Designing a nanobody against a pyrophosphokinase

We start with a nanobody of 113 residues for which modeling finds no dependable position on its target, an alphaproteobacterial 2-amino-4-hydroxy-6-hydroxymethyldihydropteridine pyrophosphokinase. All structures and binding effects here are computed, and none has been tested by experiment.

The target sequence: MKYLFSLGSNLFDRISYLSQAVNKLAFLKELKISSVYETKALLLEGYNPEWDKDFLNLCLSGFSDLDPFRMLGVCKQIEADLGRDLATPRWSPRVIDIDILLADNYIINDNKINIPHPGMLEREFVLVPACEIEANLIHPITNKPLHYALKKLHLNQISKVKKTKLELING

The starting nanobody: QVQLVESGGGLVQPGRSLRLSCAASGYPLRFFDIAWYRQAPGKQRELVASIRKDGDTGYADSVKGRFTISRDNGKNTVYLQMNSLKPEDTAVYYCNVVPPHYWGQGTQVTVSS

Structure prediction before any mutation:
Amino acid sequence: MKYLFSLGSNLFDRISYLSQAVNKLAFLKELKISSVYETKALLLEGYNPEWDKDFLNLCLSGFSDLDPFRMLGVCKQIEADLGRDLATPRWSPRVIDIDILLADNYIINDNKINIPHPGMLEREFVLVPACEIEANLIHPITNKPLHYALKKLHLNQISKVKKTKLELING
Amino acid sequence: QVQLVESGGGLVQPGRSLRLSCAASGYPLRFFDIAWYRQAPGKQRELVASIRKDGDTGYADSVKGRFTISRDNGKNTVYLQMNSLKPEDTAVYYCNVVPPHYWGQGTQVTVSS
């Protein structure tokens, strides 16, 4: 089963958390990993800098025999493991977000999981990295390639997403 | 296609409370991190409070201990309970996903004696 994921981090050492999450997903066959992209957080004066950092995002695709609910369990375990050591009294310590965007052509509407991910067609920080690696992948609801959804975004949304020169660590 | 609608604003005296609501249609908020933002006249929009998909919350220093963000997934609604309101809290309040998408009209909160 082919999976497409979105990974995001905006707390602490963001590139380290992205790298660790990617390494924990390295069991996927035929792994494709996008460049790391940066998106400006919205306005930041007077905020706690721990929750106010710019976002780093990437997309990742690969094959697994795990069904989508078991794959969700893997993603939740990775998120929990990476955040566990950062018990702070401040903002939420979840240092990594891992979303399942697509699982083949499945359509799942459940309390725990929605596939396709309900926000993926409107989010520039998802579509830009997704189209870097999987531009021609078909969205099962629209029956269109992902690049079609990217073209429908406003240019000012796309301009907010900047490709970085950051490289994943020991991946 | 996605509409986040803010409500519950009004004119209140200092020290009073208000509860803002952020509701959506066609957008299952349980799968998104949600935040409240505010914009006072002549100032930049600022982040006030956030709630993650798993229920974790965060607050700006200026509102800690006075404001509480919460989520009701059954009603597809996020709330901001604002206690001990001060004149400095006067602003238009907006909710959005995190990172933000398109902005709605917001709801006006005015704290004045």

Numbering runs sequentially along each chain, without an antibody scheme. Each step makes replacements in the incumbent, the best nanobody so far. Residues are the nanobody's unless assigned to the target.

Step 1. We begin with Tyr27Ile in CDR1, Ser50Gln in CDR2 and Pro99Arg in CDR3, where the old residues have no established partners. The variant is predicted to bind worse. It too lacks a reliable pose, so contacts cannot tell us why.

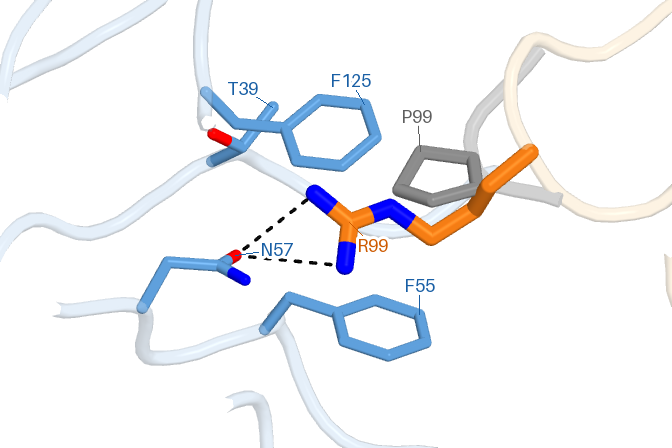
Pro99Arg near target Thr39, Phe55, Asn57 and Phe125, with the old side chain gray, the new one orange and target residues blue. Each close-up shows one of several predicted models, with close polar atoms joined by dashes; the text counts only contacts that most of the models share.

Step 2. Tyr27Ile and Pro99Arg now come with Arg52Ser in CDR2, again with no known contacts to lose. This set is predicted to impair binding. Its placement remains uncertain, and the starting design stays.

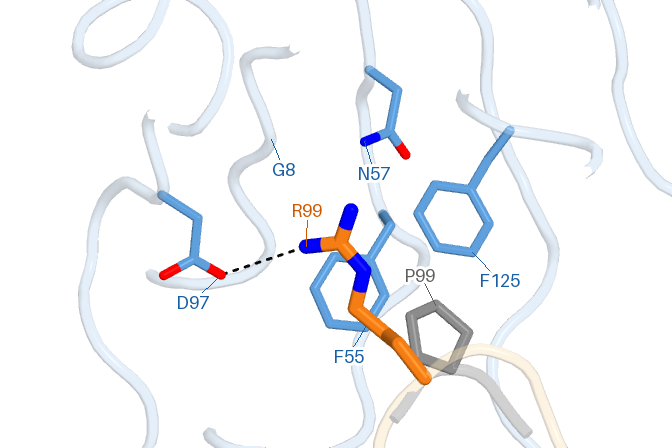
Pro99Arg with target Gly8, Phe55, Asn57, Asp97 and Phe125.

Step 3. Next are Ser50Gln, Pro99Arg and Pro100Gly, still in the unplaced starting design. The result is predicted to bind far more tightly, and it becomes the incumbent. We now have a defined pose, with Gln50 against target Leu44. Arg99 hydrogen-bonds to the target's Thr39 and Asn57 and lies against its Phe55 and Phe125, a setting that suits arginine's flat, hydrogen-donating tip. Gly100 makes no lasting contact, but removing both prolines may free the loop to place that arginine. Since step 1 also had Gln50 and Arg99, the combination seems to matter.

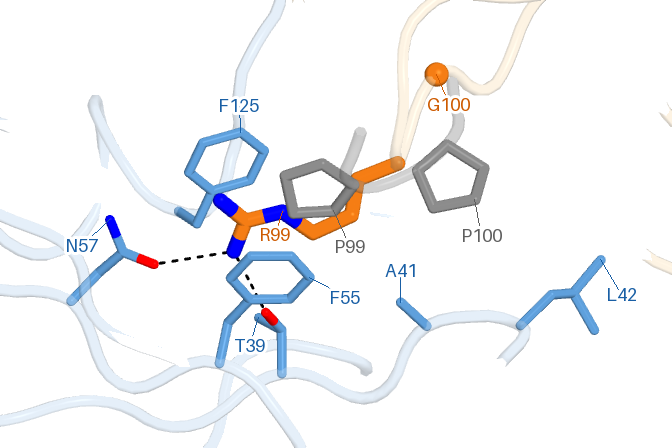
Pro99Arg and Pro100Gly with target Thr39, Leu42, Phe55, Asn57 and Phe125.

Step 4. Here we have Pro28Leu, Arg52Glu and Tyr102Gly. Pro28 rests on target Pro118, Arg52 grazes target Asn10, Arg94 and Asp97, and Tyr102 has no regular partner. By the model, the variant is much less likely to bind. The pose dissolves, perhaps because CDR1 loses a shaping proline or because a new carboxylate comes near target Asp97.

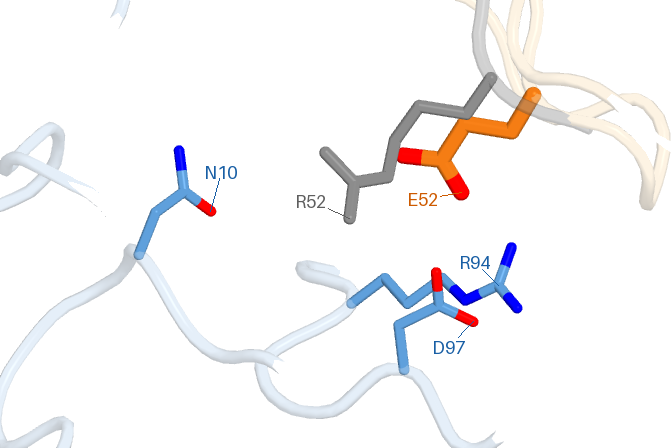
Arg52Glu with target Asn10, Arg94 and Asp97.

Step 5. The replacements are Phe32Leu, Gly58Arg and Tyr59Gly. Phe32 nestles against target His117, Pro118, Gly119 and Arg123, while Gly58 and Tyr59 skim the area around target Leu44 and Trp51. The set is expected to reduce affinity sharply. Arg58 gains a salt bridge to target Asp52 and contact with target Leu44, but Leu32 only brushes target Arg123, and Gly59 hardly reaches the surface. Pro28 and Phe31 also lose packing, although Tyr27 moves onto target Pro118. The new charge pair apparently cannot make up for a loosened CDR1.

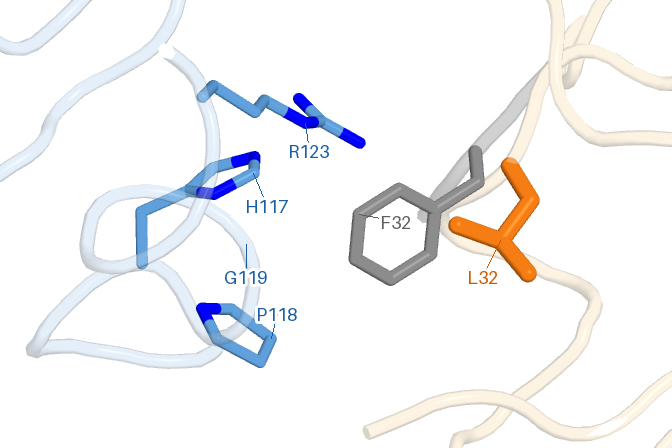
Phe32Leu with target His117, Pro118, Gly119 and Arg123.

Step 6. Consider Phe31Leu, Asp33Ser and Asp54Tyr. Phe31 covers target Lys112, Ile113, Asn114 and Pro118, Asp33 sits near the like charge of target Asp97, and Asp54 pairs with target Arg94. Binding is predicted to be weaker. Ser33 removes the repulsion, and Tyr54 hydrogen-bonds to target Glu79 and Asp97. However, the salt bridge is gone, and Leu31 keeps only target Asn114 and Pro118. These losses may outweigh the gains.

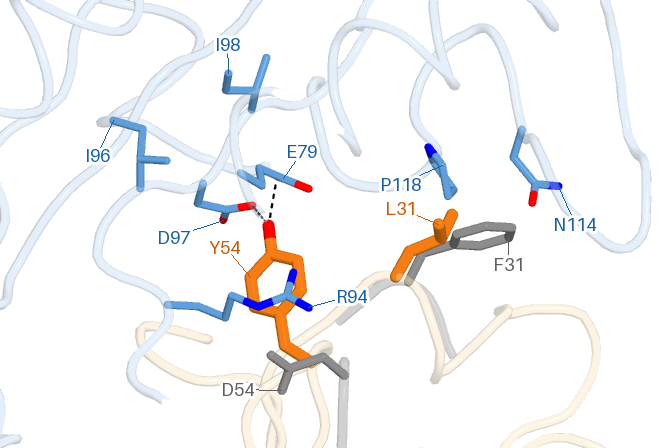
Phe31Leu and Asp54Tyr with target Glu79, Arg94, Asp97, Asn114 and Pro118.

Step 7. We turn to Pro28Lys, Asp56Glu and Tyr59Gln. Pro28 lies on target Pro118, whereas Asp56 merely grazes target Trp91, and Tyr59 target Leu44, Glu45 and Trp51. The variant is predicted to bind worse. All the new side chains make only glancing contacts, with Lys28 near the target loop around Asn111. Arg30 loses its hydrogen bond to the backbone of target Asp110, and Phe32 leaves target His117. The proline may have been bracing CDR1.

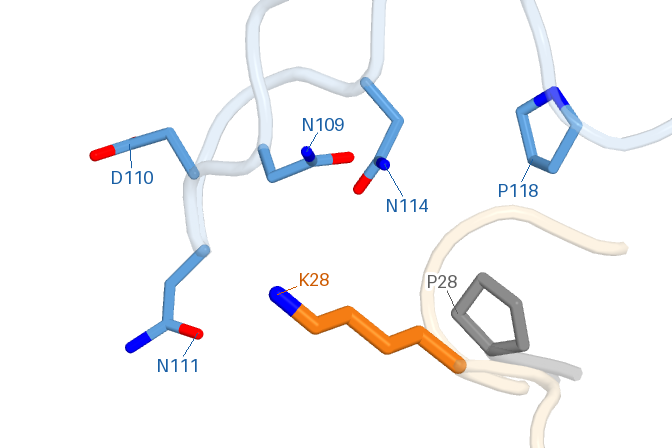
Pro28Lys with target Asn109, Asp110, Asn111, Asn114 and Pro118.

Step 8. Now come Phe32Asp, Arg99Leu and His101Asn. Phe32 occupies the patch around target Pro118, Arg99 engages target Thr39, Asn57, Phe55 and Phe125, and His101 hydrogen-bonds to target Glu124 beside target Gln157. Together they are predicted to impair binding severely. No credible pose survives. Aspartate puts a charge where a ring was packed, and leucine cannot make arginine's side-chain hydrogen bonds, so either could contribute.

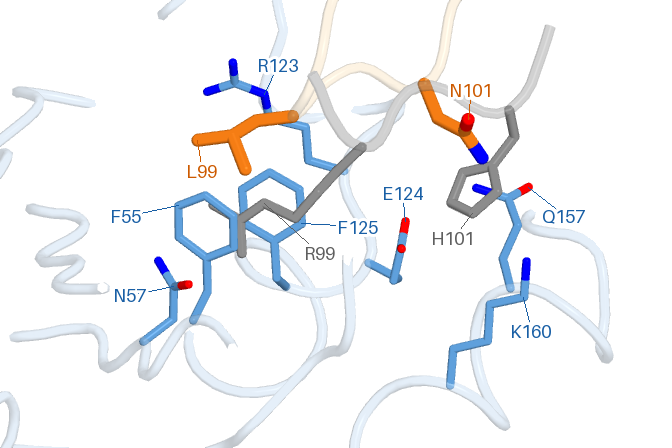
Arg99Leu and His101Asn, overlaid on the earlier pose, with target Phe55, Asn57, Glu124, Phe125 and Gln157.

Step 9. This step combines Arg30Gly, Lys53Arg and Arg99Pro. Arg30 hydrogen-bonds to the target backbone at Asp110 and Asn111, Lys53 pairs with target Asp99, and Arg99 sits by target Phe55 and Asn57. Much weaker binding is predicted. The nanobody no longer settles anywhere. Position 53 keeps its charge, so the removal of the arginines is the likelier explanation.

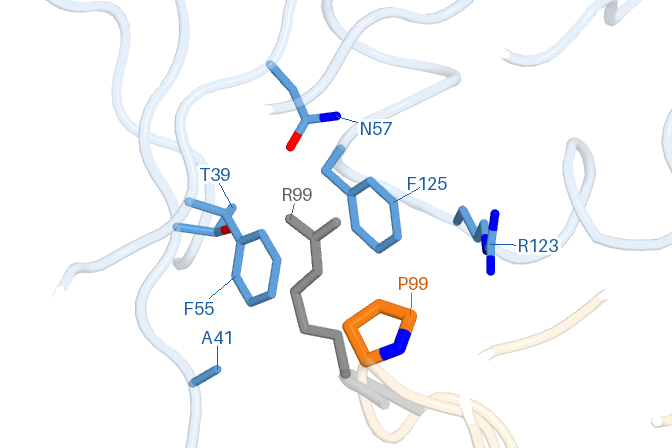
Arg99Pro, overlaid on the earlier pose, with target Thr39, Phe55, Asn57 and Phe125.

Step 10. Arg99Pro appears with Arg52Ser and Asp54Ser. Arg99 holds the same site, Arg52 is only loosely engaged, and Asp54 forms a salt bridge with target Arg94. The model makes this variant far less likely to bind. The pose is lost, as it is whenever Arg99 is replaced. That suggests an anchoring role, although the missing aspartate could also matter.

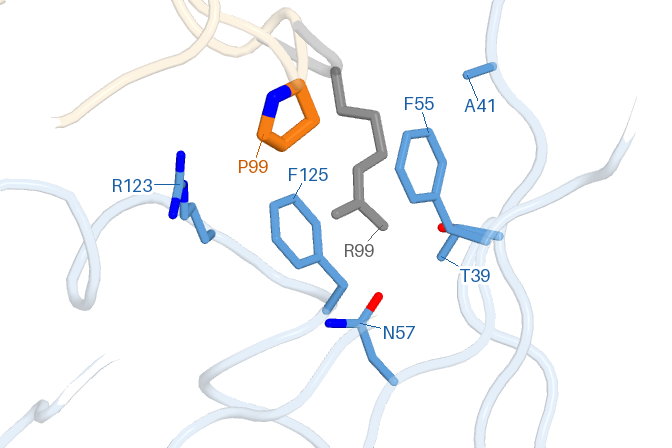
Arg99Pro, superimposed on the earlier pose, with target Thr39, Ala41, Phe55, Asn57 and Phe125.

Step 11. Take Phe31Gln, Phe32Thr and Thr57Tyr. The phenylalanines cover the target from Lys112 across Pro118 to Arg123, and Thr57 just reaches target Trp51. A large drop in affinity is expected. Gln31 hydrogen-bonds to the backbone of target Lys112, Thr32 scarcely meets target Arg123, and Tyr57 makes a backbone hydrogen bond with target Tyr47. Tyr27 also picks up target Pro118 and Arg123. Scattered new contacts seem a poor substitute for broad aromatic packing.

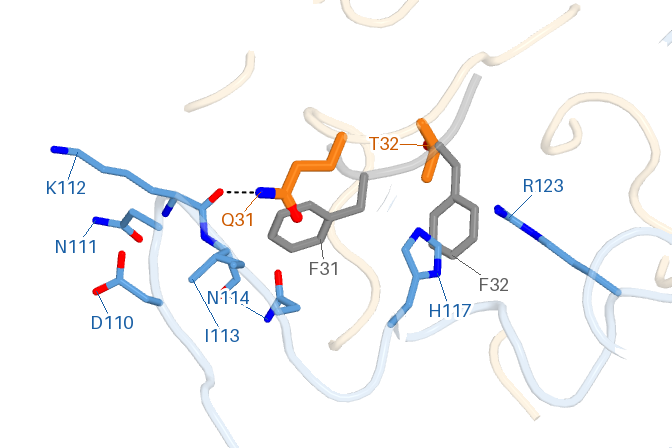
Phe31Gln and Phe32Thr with target Lys112, Ile113, Asn114, His117 and Arg123.

Step 12. Next we have Asp54Pro, Gly58Ser and Tyr102Asp. Asp54 pairs with target Arg94, Gly58 brushes target Leu44 and Trp51, and Tyr102 has no consistent contact. The design is predicted to bind far worse. Its position becomes uncertain. Proline cannot form the salt bridge and may distort CDR2, while Asp102 may bring negative charge toward the target's Glu122 and Glu124.

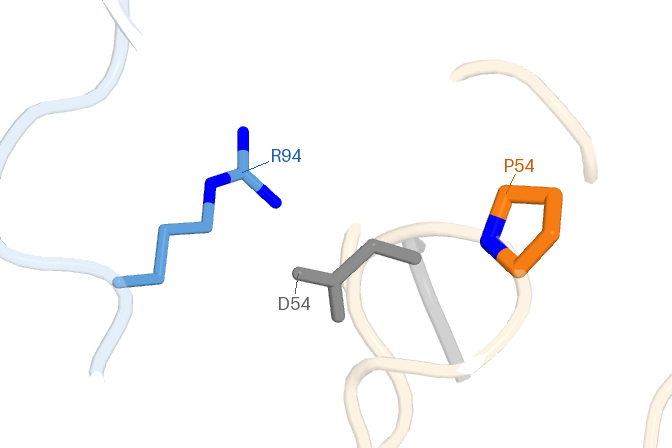
Asp54Pro with target Arg94.

Step 13. The replacements are Tyr27Ile, Arg52Ser and Asp56Gly. Each old residue makes only light contact: Tyr27 with target Pro118 and Glu122, Arg52 with target Asn10, Arg94 and Asp97, and Asp56 with target Trp91. The set is predicted to improve binding, and we carry it forward as the incumbent. The new residues do little directly, with only Ser52 grazing target Arg94. Elsewhere, Asp33 gains a salt bridge to target Arg94, Phe31 extends to target Asn111, and His101 hydrogen-bonds to target Gln157. Arg30 gives up its bonds to the target backbone, and Val98 eases off target Phe55. Removing Arg52 may let the target's arginine approach Asp33. Ile27 and Ser52 were both in step 2, so their value probably depends on context.

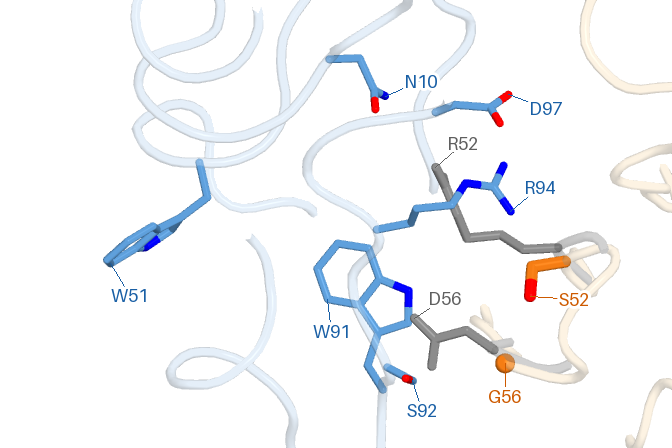
Arg52Ser and Asp56Gly with target Asn10, Trp91, Arg94 and Asp97.

Step 14. We continue with Ser52Thr, Thr57Gly and Val98Gly. Ser52 skims target Arg94, Thr57 has no stable partner, and Val98 lightly meets target Phe55 and Arg123. This is expected to reduce affinity greatly. No reliable pose remains, which such faint contacts do not explain. The glycines may make CDR2 and CDR3 too flexible.

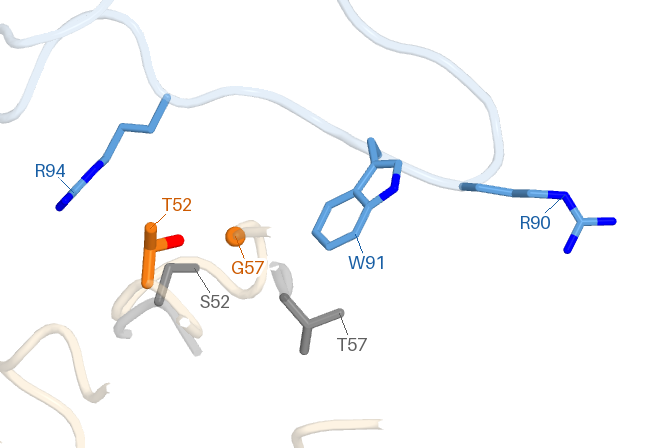
Thr57Gly and Ser52Thr with target Arg90, Trp91 and Arg94.

Step 15. Here are Phe31Leu, Ser52Thr and Tyr102Gly. Phe31 spans target Asn111 through Asn114 plus Pro118, Ser52 grazes target Arg94, and Tyr102 now hydrogen-bonds to target Glu122. The variant is predicted to bind much more weakly. Thr52 behaves like serine, but Leu31 again keeps only target Asn114 and Pro118, and Gly102 loses its partner. Ser62 also drops a backbone hydrogen bond with target Glu45. New hydrogen bonds from Arg30 apparently cannot compensate for the missing rings.

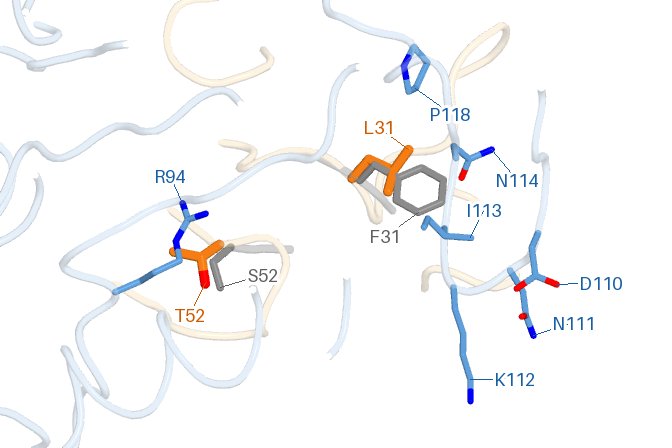
Phe31Leu and Ser52Thr with target Arg94, Asn111, Ile113, Asn114 and Pro118.

Step 16. This set is Arg30Lys, Phe31Leu and Asp33Phe. Arg30 leans on target Asn111, Phe31 covers the adjoining patch, and Asp33 pairs with target Arg94. The replacements are predicted to impair binding heavily. The pose is lost, plausibly because CDR1 surrenders both packing area and a salt bridge.

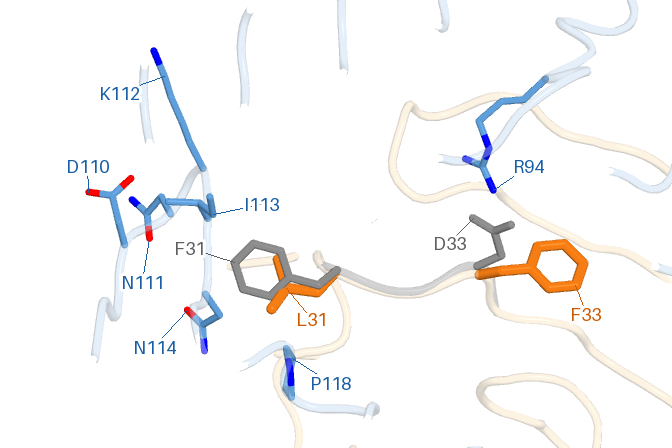
Phe31Leu and Asp33Phe, overlaid on the earlier pose, with target Arg94, Asn111, Ile113, Asn114 and Pro118.

The best design overall comes from step 13 and carries Tyr27Ile, Ser50Gln, Arg52Ser, Asp56Gly, Pro99Arg and Pro100Gly. It has a well-defined modeled interface and is predicted to bind far better than the start.

Its sequence: QVQLVESGGGLVQPGRSLRLSCAASGIPLRFFDIAWYRQAPGKQRELVAQISKDGGTGYADSVKGRFTISRDNGKNTVYLQMNSLKPEDTAVYYCNVVRGHYWGQGTQVTVSS

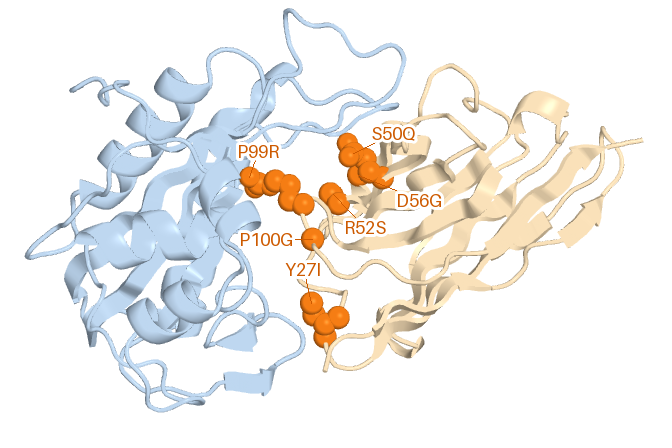
The final complex, with the target pale blue, the nanobody pale orange and side chains that differ from the start as orange spheres.

So what does this target want? Every replacement came with others, so these preferences are inferences. In CDR3, the predictions favor Arg99 at the target's Thr39, Asn57, Phe55 and Phe125, followed by a flexible Gly100, with His101 and Tyr102 hydrogen-bonding to target Glu124, Gln157 and Glu122. In CDR1 they favor Pro28 and large aromatic rings at 31 and 32, spread around target Pro118.

The favored design also matches charges, with Asp33 facing target Arg94, Lys53 facing target Asp97 and Asp99, and a small serine at 52. It keeps Asp54, although that residue ends up near the like charge of target Glu79. Tyr37, Leu47 and Gln50 cover the target's Leu42 to Leu44, while Asp61 and Ser62 hold its Glu45.

The predictions argue against removing Arg99, shrinking either phenylalanine, or trading broad packing for scattered polar contacts. Even lightly engaged residues such as Val98 deserve caution, because they may hold the loops in shape.